Antibody Fv design against PqqD

The target was the pyrroloquinoline quinone biosynthesis peptide chaperone PqqD from Pseudonocardia.

Target sequence: MREISGDARPRLGPHVRMRPDRATGGYVLLGPETVVVLNQTGHAVLRLCDGERTVDQIVTSLVAGFDGAEEQTIRGQVHDYLARLADRNLVAL

Starting Fv, numbered sequentially along each chain: VH: EVTLKESGPALVKPTQTLTLTCTFSGFSLSEEGVGVGWIRQPPGKALEWLANIYSNDLKFYNPSLKNRLTISKDTSKNQVVLTMTNMDPVDTATYYCARLRYLYIDVWGQGTMVTVSS VL: DIQMTQSPSSLSASVGDRVTITCLASEDIDDNLAWYQQKPGKAPKLLIYAADTLESGVPSRFSGSGSGTDYTLTISSLQPEDFATYYCQQFFIIPITFGGGTKVEIK

A model of the two together, with the target as the first chain:
């Protein structure tokens, strides 16, 4: 599993775009060679990946936006999600 | 009503190139995220995805078959064409075309059986 | 590539039985799982997408559940028209992959 610093400033990878998926009410990532279907959590994480926010700031924003969320749980989810997408060149850290 | 129909040869010899045409109706390949794909099923075996094409001409191929497959579309004819080179007896299968919502399949064609034999 | 492992490969059941089919993904697929029904000589038909959402026109005796890597299709009371082969499919990421299928037969 890839290590991710809380100081990293994630952004979508080169030529990667997020688009609504009207069939599911969710979102997808479109890359040059792939498509990834996002669930609600993935969309929430990736909408904050603007290359300006740190991972720590993303976690803080998500904790504030989800009722009953524990920071350590949210941080684990963000880390796992970003690591999986970075391994596929869909997110740049 | 959405329908898709596969057409092409029932019998192909080893090393030949297979060309399959999917003719569809009830939708147009014009909406983002709507695609047409090809899936095959060898007799008595599981389904295997081959390729997808979308309205923006975005194309994806099964990496295990990538050098053998070409997918194209003719939106004026509501057709998608799959070409698969260097056919082998292990490629004997029913070939389906299908409508996709990004990556899941909501409507399947009836399928066409292709036998690869000398 | 995400491997989908389906179990059992076959089962025998009677009309009225509750049937459960399991699909395991080799990594988290974020509920991006579809279930298909295929009757002999016919094309597959979509039953469930997004792990638990029934396609329009699918009887309510079909249900899907699960999350992460573990997913289940349940038929609450098996009907004569439900004897078929069932496939799961992950639609999280390319390449699209399917389970090996579960054949449901008359006991």
């Amino acid at each position: 599993m890839r290590e991710i610093s809380g100081d990293a400033r994630p952004r979508l990878g080169p030529h990667v775009r997020m688009r609504p998926d009207r069939a599911t009410g969710g979102y997808v990532l479109l890359g040059p060679e792939t498509v990834v279907v996002l669930n609600q959590t993935g969309h929430a994480v990736l909408r904050l990946c603007d290359g300006e926010r740190t991972v720590d700031q993303i976690v803080t924003s998500l904790v504030a936006g989800f009722d009953g969320a524990e920071e350590q749980t949210i941080r684990g989810q963000v880390h796992d999600y970003l690591a999986r997408l970075a391994d596929r060149n869909l997110v740049a850290l | 009503e959405v329908t898709l129909k596969e057409s092409g040869p029932a019998l192909v010899k080893p090393t030949q190139t297979l060309t399959l045409t999917c003719t569809f109706s009830g939708f147009s390949l014009s909406e983002e995220g709507v695609g047409v794909g090809w899936i095959r099923q060898p007799p008595g075996k599981a389904l295997e995805w081959l390729a997808n094409i979308y309205s923006n001409d975005l194309k994806f191929y099964n990496p295990s078959l990538k050098n053998r497959l070409t997918i194209s579309k003719d939106t004026s004819k509501n057709q998608v064409v799959l070409t698969m080179t260097n056919m082998d007896p292990v490629d004997t299968a029913t070939y389906y075309c299908a409508r996709l919502r990004y990556l899941y399949i909501d409507v399947w064609g009836q399928g066409t059986m292709v036998t690869v034999s000398s | 590539d995400i491997q989908m492992t389906q179990s059992p490969s076959s089962l025998s059941a009677s009309v009225g039985d509750r049937v459960t089919i399991t699909c395991l993904a080799s990594e988290d697929i974020d509920d991006n799982l579809a279930w298909y029904q295929q009757k002999p000589g016919k094309a597959p038909k979509l039953l469930i997408y997004a792990a638990d959402t029934l396609e329009s026109g699918v009887p309510s005796r079909f249900s899907g559940s699960g999350s992460g890597t573990d997913y289940t299709l349940t038929i609450s009371s098996l009907q004569p028209e439900d004897f078929a082969t069932y496939y799961c499919q992950q639609f999280f990421i390319i390449p699209i992959t399917f389970g090996g299928g579960t054949k449901v037969e008359i006991k």

All structures, and all judgments of whether binding rose, fell or held steady, were computed rather than measured.

1. The first step was heavy-chain Y102->D, at a CDR-H3 tyrosine that lay against target D21, V28, L30 and V35. Introducing it brought a large decline in predicted binding. No reliable complex emerged. Aspartate probably left the nonpolar patch uncovered while placing a negative charge beside target D21.

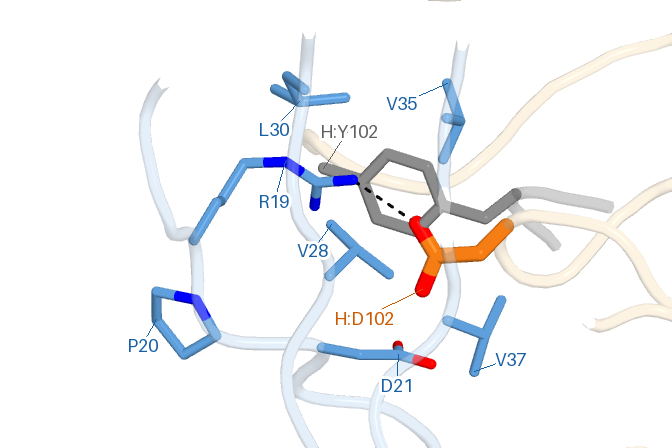
Heavy-chain Y102->D near target D21, V28, L30 and V35, with the old side chain gray, the new one orange and target residues blue. Each close-up shows one of several predicted models, with close polar atoms joined by dashes; a bond that most other predictions lack is treated as absent in the text.

2. Next came heavy-chain F60->R + light-chain F91->Y + light-chain F92->M. The first phenylalanine touched target E33, T34 and V35, the second V37, and the third V36, with a backbone hydrogen bond to V37. The binder's predicted hold loosened greatly. Its placement was uncertain, but losing two aromatic rings along this valine-rich strand may have been costly.

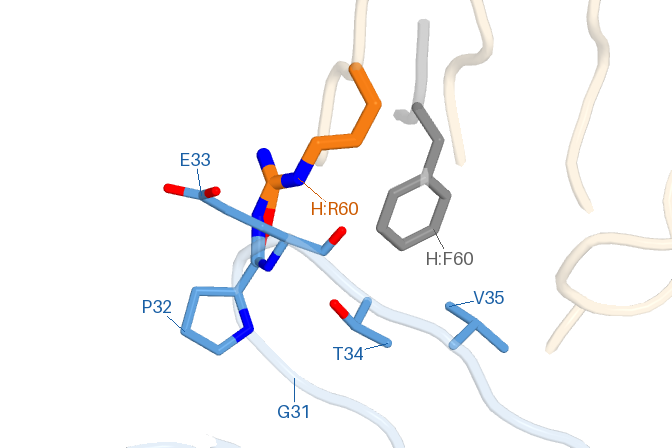
Heavy-chain F60->R beside target E33, T34 and V35.

3. This step combined light-chain D30->Q + F92->I + I93->Q. The aspartate touched target N39 and formed a salt bridge with R84, both nonpolar residues met target V36, and the isoleucine also reached R88. The variant was severely impaired in predicted binding. It had no dependable pose, and lost charge pairing or reduced nonpolar contact could each have contributed.

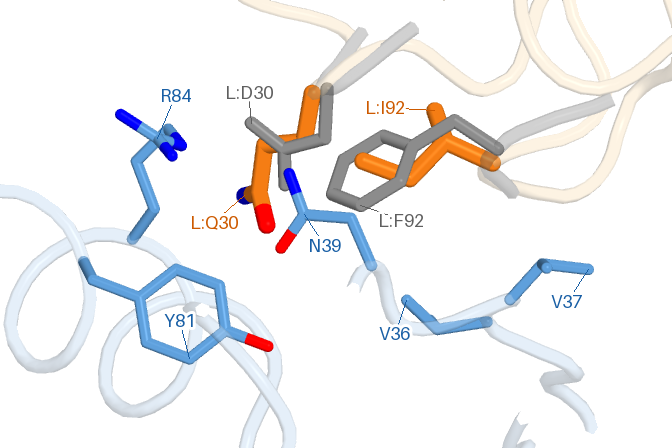
Light-chain D30->Q + F92->I near target V36, N39 and R84.

4. In heavy-chain N56->D + light-chain F92->W + light-chain I94->T, the asparagine had no steady partner, the phenylalanine met target V36 and V37, and the isoleucine only grazed E33, T34 and V35. The variant was predicted to bind better than the starting design and became the running best. Heavy-chain D56 formed a salt bridge with target R19. Light-chain W92 kept the backbone bond to target V37 and spread across V36, R84 and R88, as suits a broad ring beside arginines. Light-chain T94 rested on target V35 and made two hydrogen bonds to its backbone, while light-chain I93 gained contact with target T34. Any of the three replacements could have helped.

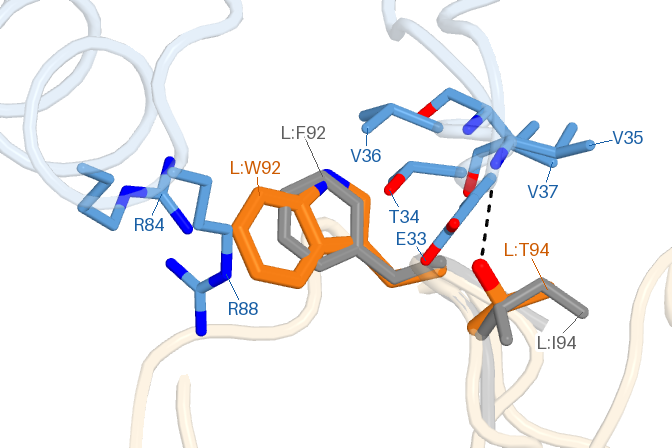
Light-chain F92->W + I94->T with target V35, V36, R84 and R88.

5. Light-chain N32->Y + W92->R + T94->R altered an asparagine touching target V37, the tryptophan spanning V36, R84 and R88, and the threonine bonded to V35. Prediction placed the variant far below the running best. No trustworthy pose resulted, though an arginine facing target R84 and R88 would plausibly be repelled.

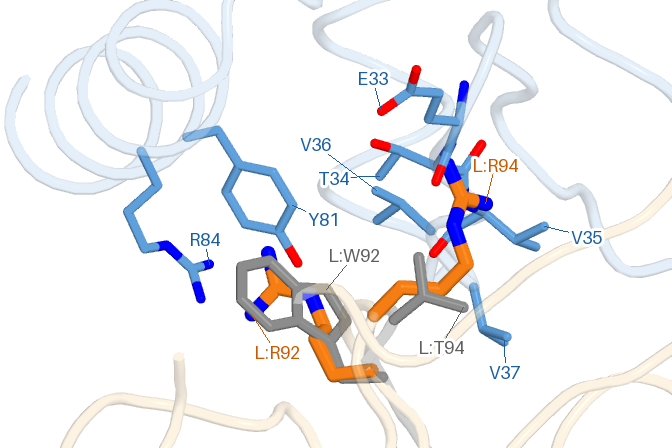
Light-chain W92->R + T94->R, laid onto the earlier design's pose, near target V35, V36 and R84.

6. Heavy-chain E32->N + D56->Y + L103->Y changed both acids paired with target R19 and a leucine lying on V35 and V37. Introducing them produced a steep decline in computed binding. The complex could not be modelled reliably. Lost salt bridges and crowding at the valines were both possible causes.

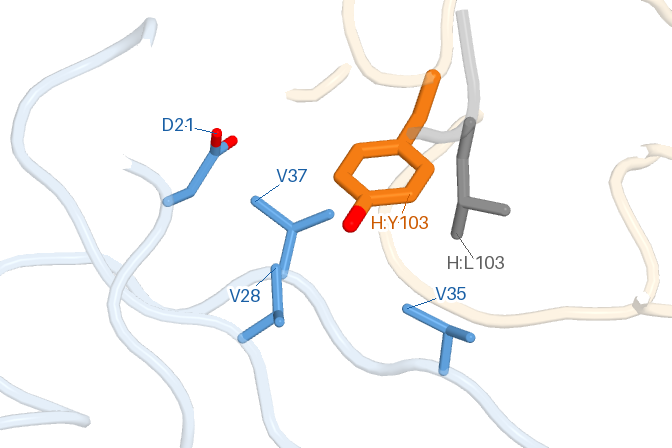
Heavy-chain L103->Y beside target V35 and V37.

7. In heavy-chain F60->L + heavy-chain Y102->L + light-chain I93->T, the phenylalanine covered target E33, T34 and V35, the tyrosine D21 and V28, and the isoleucine T34, V36 and R88. The predicted hold was essentially unchanged, and the running best stayed. Heavy-chain L60 touched only target V35, while heavy-chain L102 met target D21, T24 and V37. Light-chain T93 kept target V36 and bonded to the V35 backbone. Elsewhere, heavy-chain E32 switched from target R19 to R22, and light-chain D28 gained a salt bridge with target R84. Gains and losses may have cancelled.

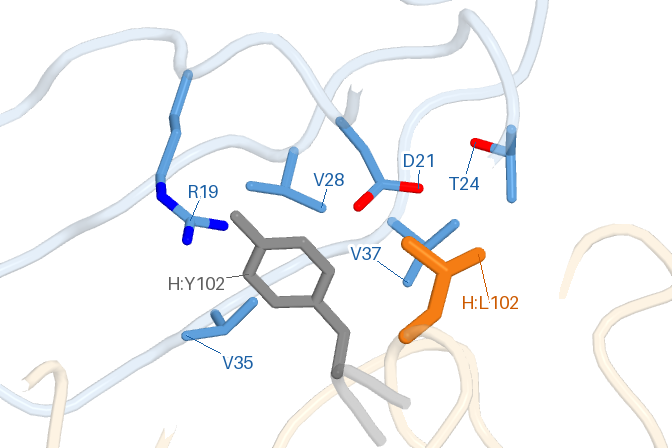
Heavy-chain Y102->L among target D21, T24, V28 and V37.

8. Heavy-chain L103->F enlarged the CDR-H3 residue seated on target V35 and V37. Carrying it, the binder was greatly impaired in predicted binding. No convincing pose was found. Since phenylalanine is also nonpolar, its size or flat shape was the likelier problem.

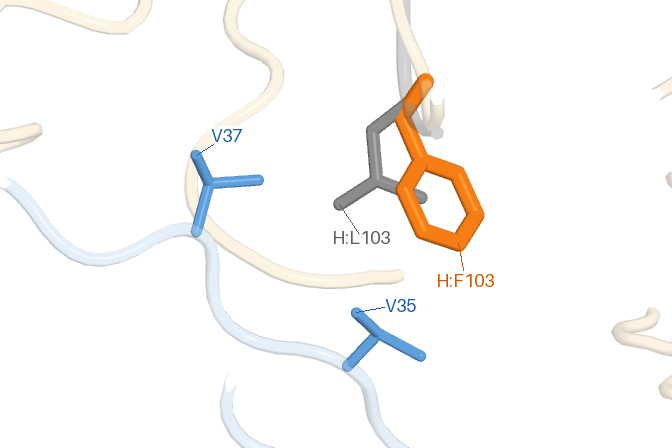
Heavy-chain L103->F with target V35 and V37.

9. Heavy-chain E32->D + light-chain D30->Y + light-chain T94->M followed. The glutamate paired with target R19, the aspartate engaged N39, Y81 and R84, and the threonine held V35. Next to the running best, the variant was predicted to bind far worse. Heavy-chain D32 kept its salt bridge. Light-chain Y30 hydrogen-bonded to target N39, D80 and R84 and touched Y81, but lacked the charge pair with R84. Light-chain M94 retained only the backbone-to-backbone bond with target V35. The new contacts apparently could not repay the losses.

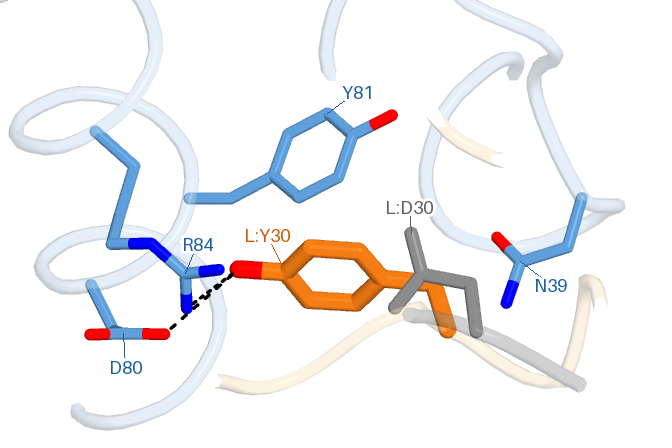
Light-chain D30->Y among target N39, D80, Y81 and R84.

10. Light-chain D30->T + W92->P + T94->Y changed an acid paired with target R84 and the residues bonded to the V37 and V35 backbone. Computation put the variant far below the running best. Its pose was unresolved, but proline lacks both a broad ring and a backbone NH, and may have disrupted pairing with the strand.

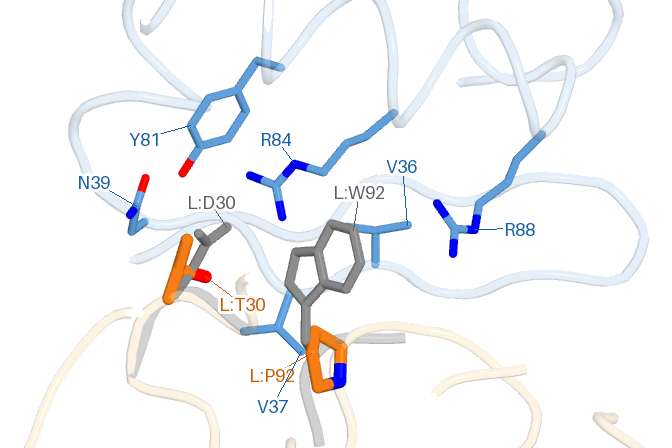
Light-chain D30->T + W92->P, laid onto the earlier design's pose, near target V37, N39 and R84.

11. Heavy-chain Y102->L was then tried alone, replacing the ring against target D21 and V28. Introducing it improved predicted binding and gave a new running best. The leucine touched target D21, T24 and V37, while heavy-chain E32 left target R19 for R22. A compact nonpolar side chain apparently fitted here better than tyrosine or aspartate. This also suggested that the other replacements in step 7 had together offset a benefit.

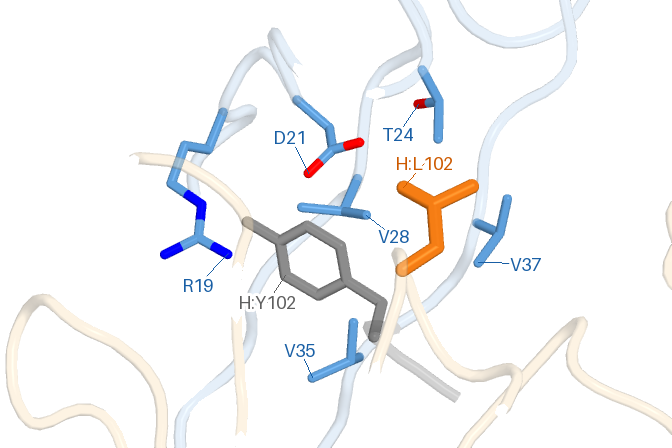
Heavy-chain Y102->L near target D21, T24 and V37.

12. Heavy-chain E32->D shortened the CDR-H1 acid now paired with target R22. The modelled hold stayed about the same, and the replacement was not kept. Aspartate preserved both the packing and the salt bridge, so length seemed to matter little.

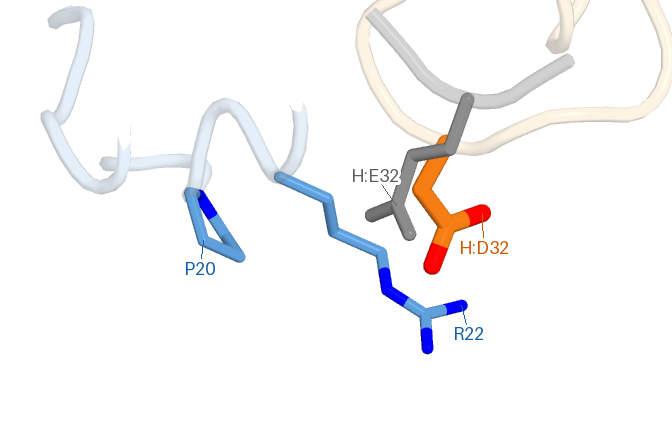
Heavy-chain E32->D beside target P20 and R22.

13. In heavy-chain F60->R + light-chain F91->V + light-chain T94->L, the first ring covered target E33, T34 and V35, the second brushed V37, and the threonine held V35. The binder was impaired in predicted binding relative to the running best. Heavy-chain R60 bonded to the backbone of target G31 and T34 but left V35. Light-chain V91 remained peripheral, and light-chain L94 traded one hydrogen bond with target V35 for one with T34. Heavy-chain L58 lost target L30, and light-chain W92 lost target R88. The lost contacts probably outweighed the new bonds.

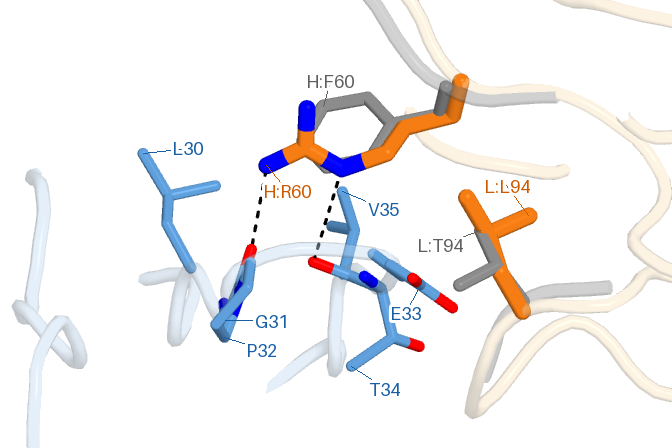
Heavy-chain F60->R + light-chain T94->L near target G31, T34 and V35.

14. Heavy-chain E32->D + heavy-chain V34->E + light-chain F91->Y changed the partner of target R22, a valine with no steady contact, and the ring brushing target V37. The variant was predicted to bind better and became the running best. Heavy-chain D32 touched target R22 without a salt bridge, the other two made little or no contact, and heavy-chain R101 gained target T24. These contacts did not clearly explain the improvement.

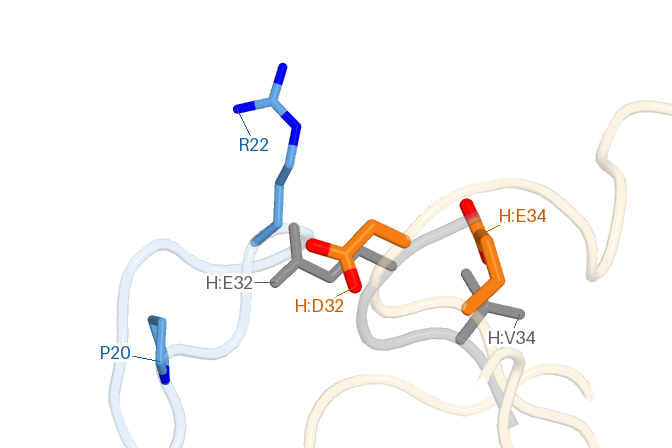
Heavy-chain E32->D + V34->E, shown with target P20 and R22.

15. Light-chain W92->V removed the ring spanning target V36, R84 and R88. Prediction placed it far below the running best. Valine kept the backbone bond to target V37 but none of that packing, and light-chain D28 lost its hydrogen bond and packing with target R84. The ring probably both covered the target and steadied neighbouring contacts.

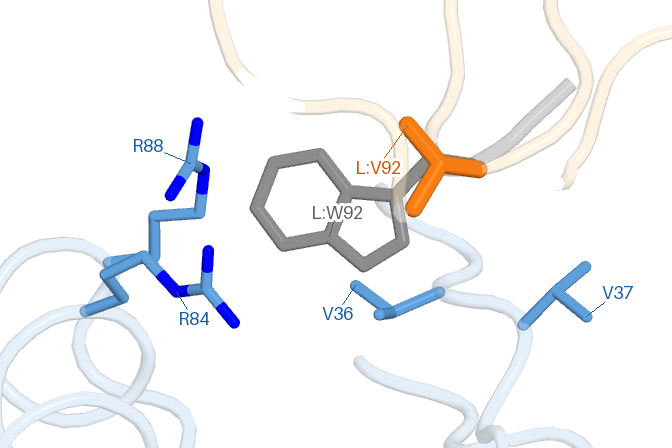
Light-chain W92->V near target V36, R84 and R88.

16. Light-chain T94->G removed the side chain that touched target V35 and bonded to its backbone. The result was a large decline in predicted binding. Glycine made backbone bonds to target T34 and V35, but the side-chain contacts vanished and light-chain I93 lost target T34. Those losses, perhaps with a floppier loop, were the likely cause.

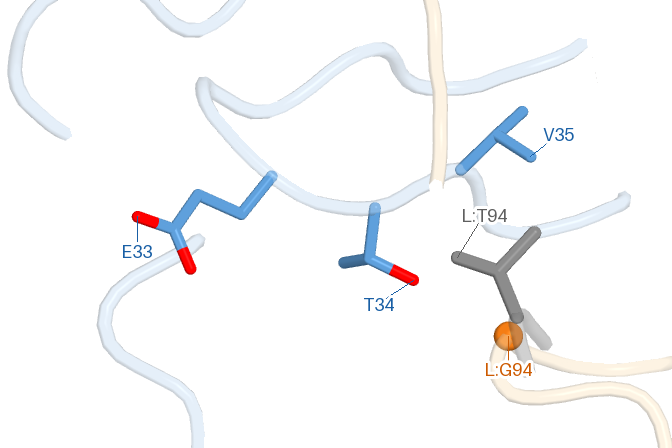
Light-chain T94->G beside target E33, T34 and V35.

17. In heavy-chain R101->K + light-chain W92->F + light-chain I96->L, the arginine lay on target A23 and T24, the tryptophan covered V36, R84 and R88, and the isoleucine had no steady partner. The predicted hold loosened. Lysine only skimmed target A23 and T24, phenylalanine no longer reached R88, and leucine gained no contact. Shorter reach at either of the first two positions could account for the decline.

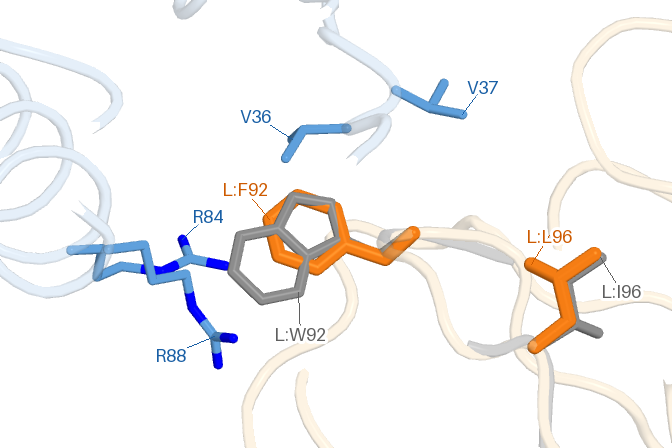
Light-chain W92->F + I96->L, shown with target V36, R84 and R88.

The overall best design came from step 14. It carried heavy-chain E32->D + V34->E + N56->D + Y102->L and light-chain F91->Y + F92->W + I94->T. Its interface was modelled with confidence, and it was predicted to bind far better than the start.

Final sequences: VH: EVTLKESGPALVKPTQTLTLTCTFSGFSLSEDGEGVGWIRQPPGKALEWLANIYSDDLKFYNPSLKNRLTISKDTSKNQVVLTMTNMDPVDTATYYCARLRLLYIDVWGQGTMVTVSS VL: DIQMTQSPSSLSASVGDRVTITCLASEDIDDNLAWYQQKPGKAPKLLIYAADTLESGVPSRFSGSGSGTDYTLTISSLQPEDFATYYCQQYWITPITFGGGTKVEIK

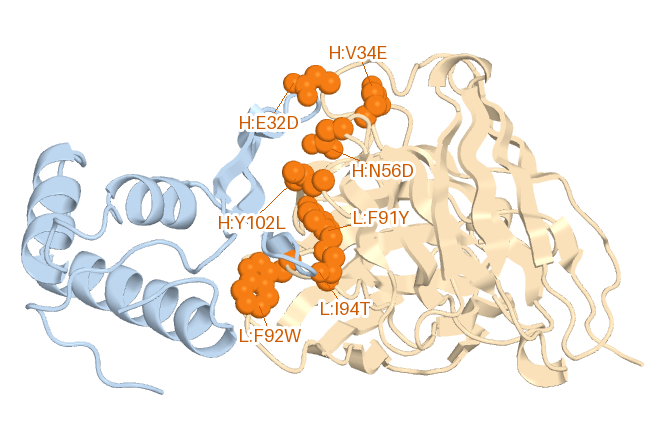
The final complex, with the target pale blue, the binder pale orange and side chains that differ from the start as orange spheres.

The predictions favored a CDR-L3 bonded along the backbone of target V35 and V37. They preferred tryptophan at light-chain 92, broad enough to cover target V36, R84 and R88, and threonine at light-chain 94, able both to pack and to hydrogen-bond. Leucines at heavy-chain 102 and 103 suited the target's valines, flanked by heavy-chain F60 on target V35 and heavy-chain R101 on target A23 and T24. Around this core, acids faced arginines: light-chain 27, 28 and 30 near target R84 and R88, and heavy-chain 32 and 56 near target R22 and R19, although the value of each charge was never isolated.

The predictions argued most directly against aspartate at heavy-chain 102, phenylalanine at heavy-chain 103, valine at light-chain 92 and glycine at light-chain 94. Combined replacements also suggested, less certainly, avoiding arginine at heavy-chain 60, bulky residues at light-chain 94 and loss of the acid at light-chain 30.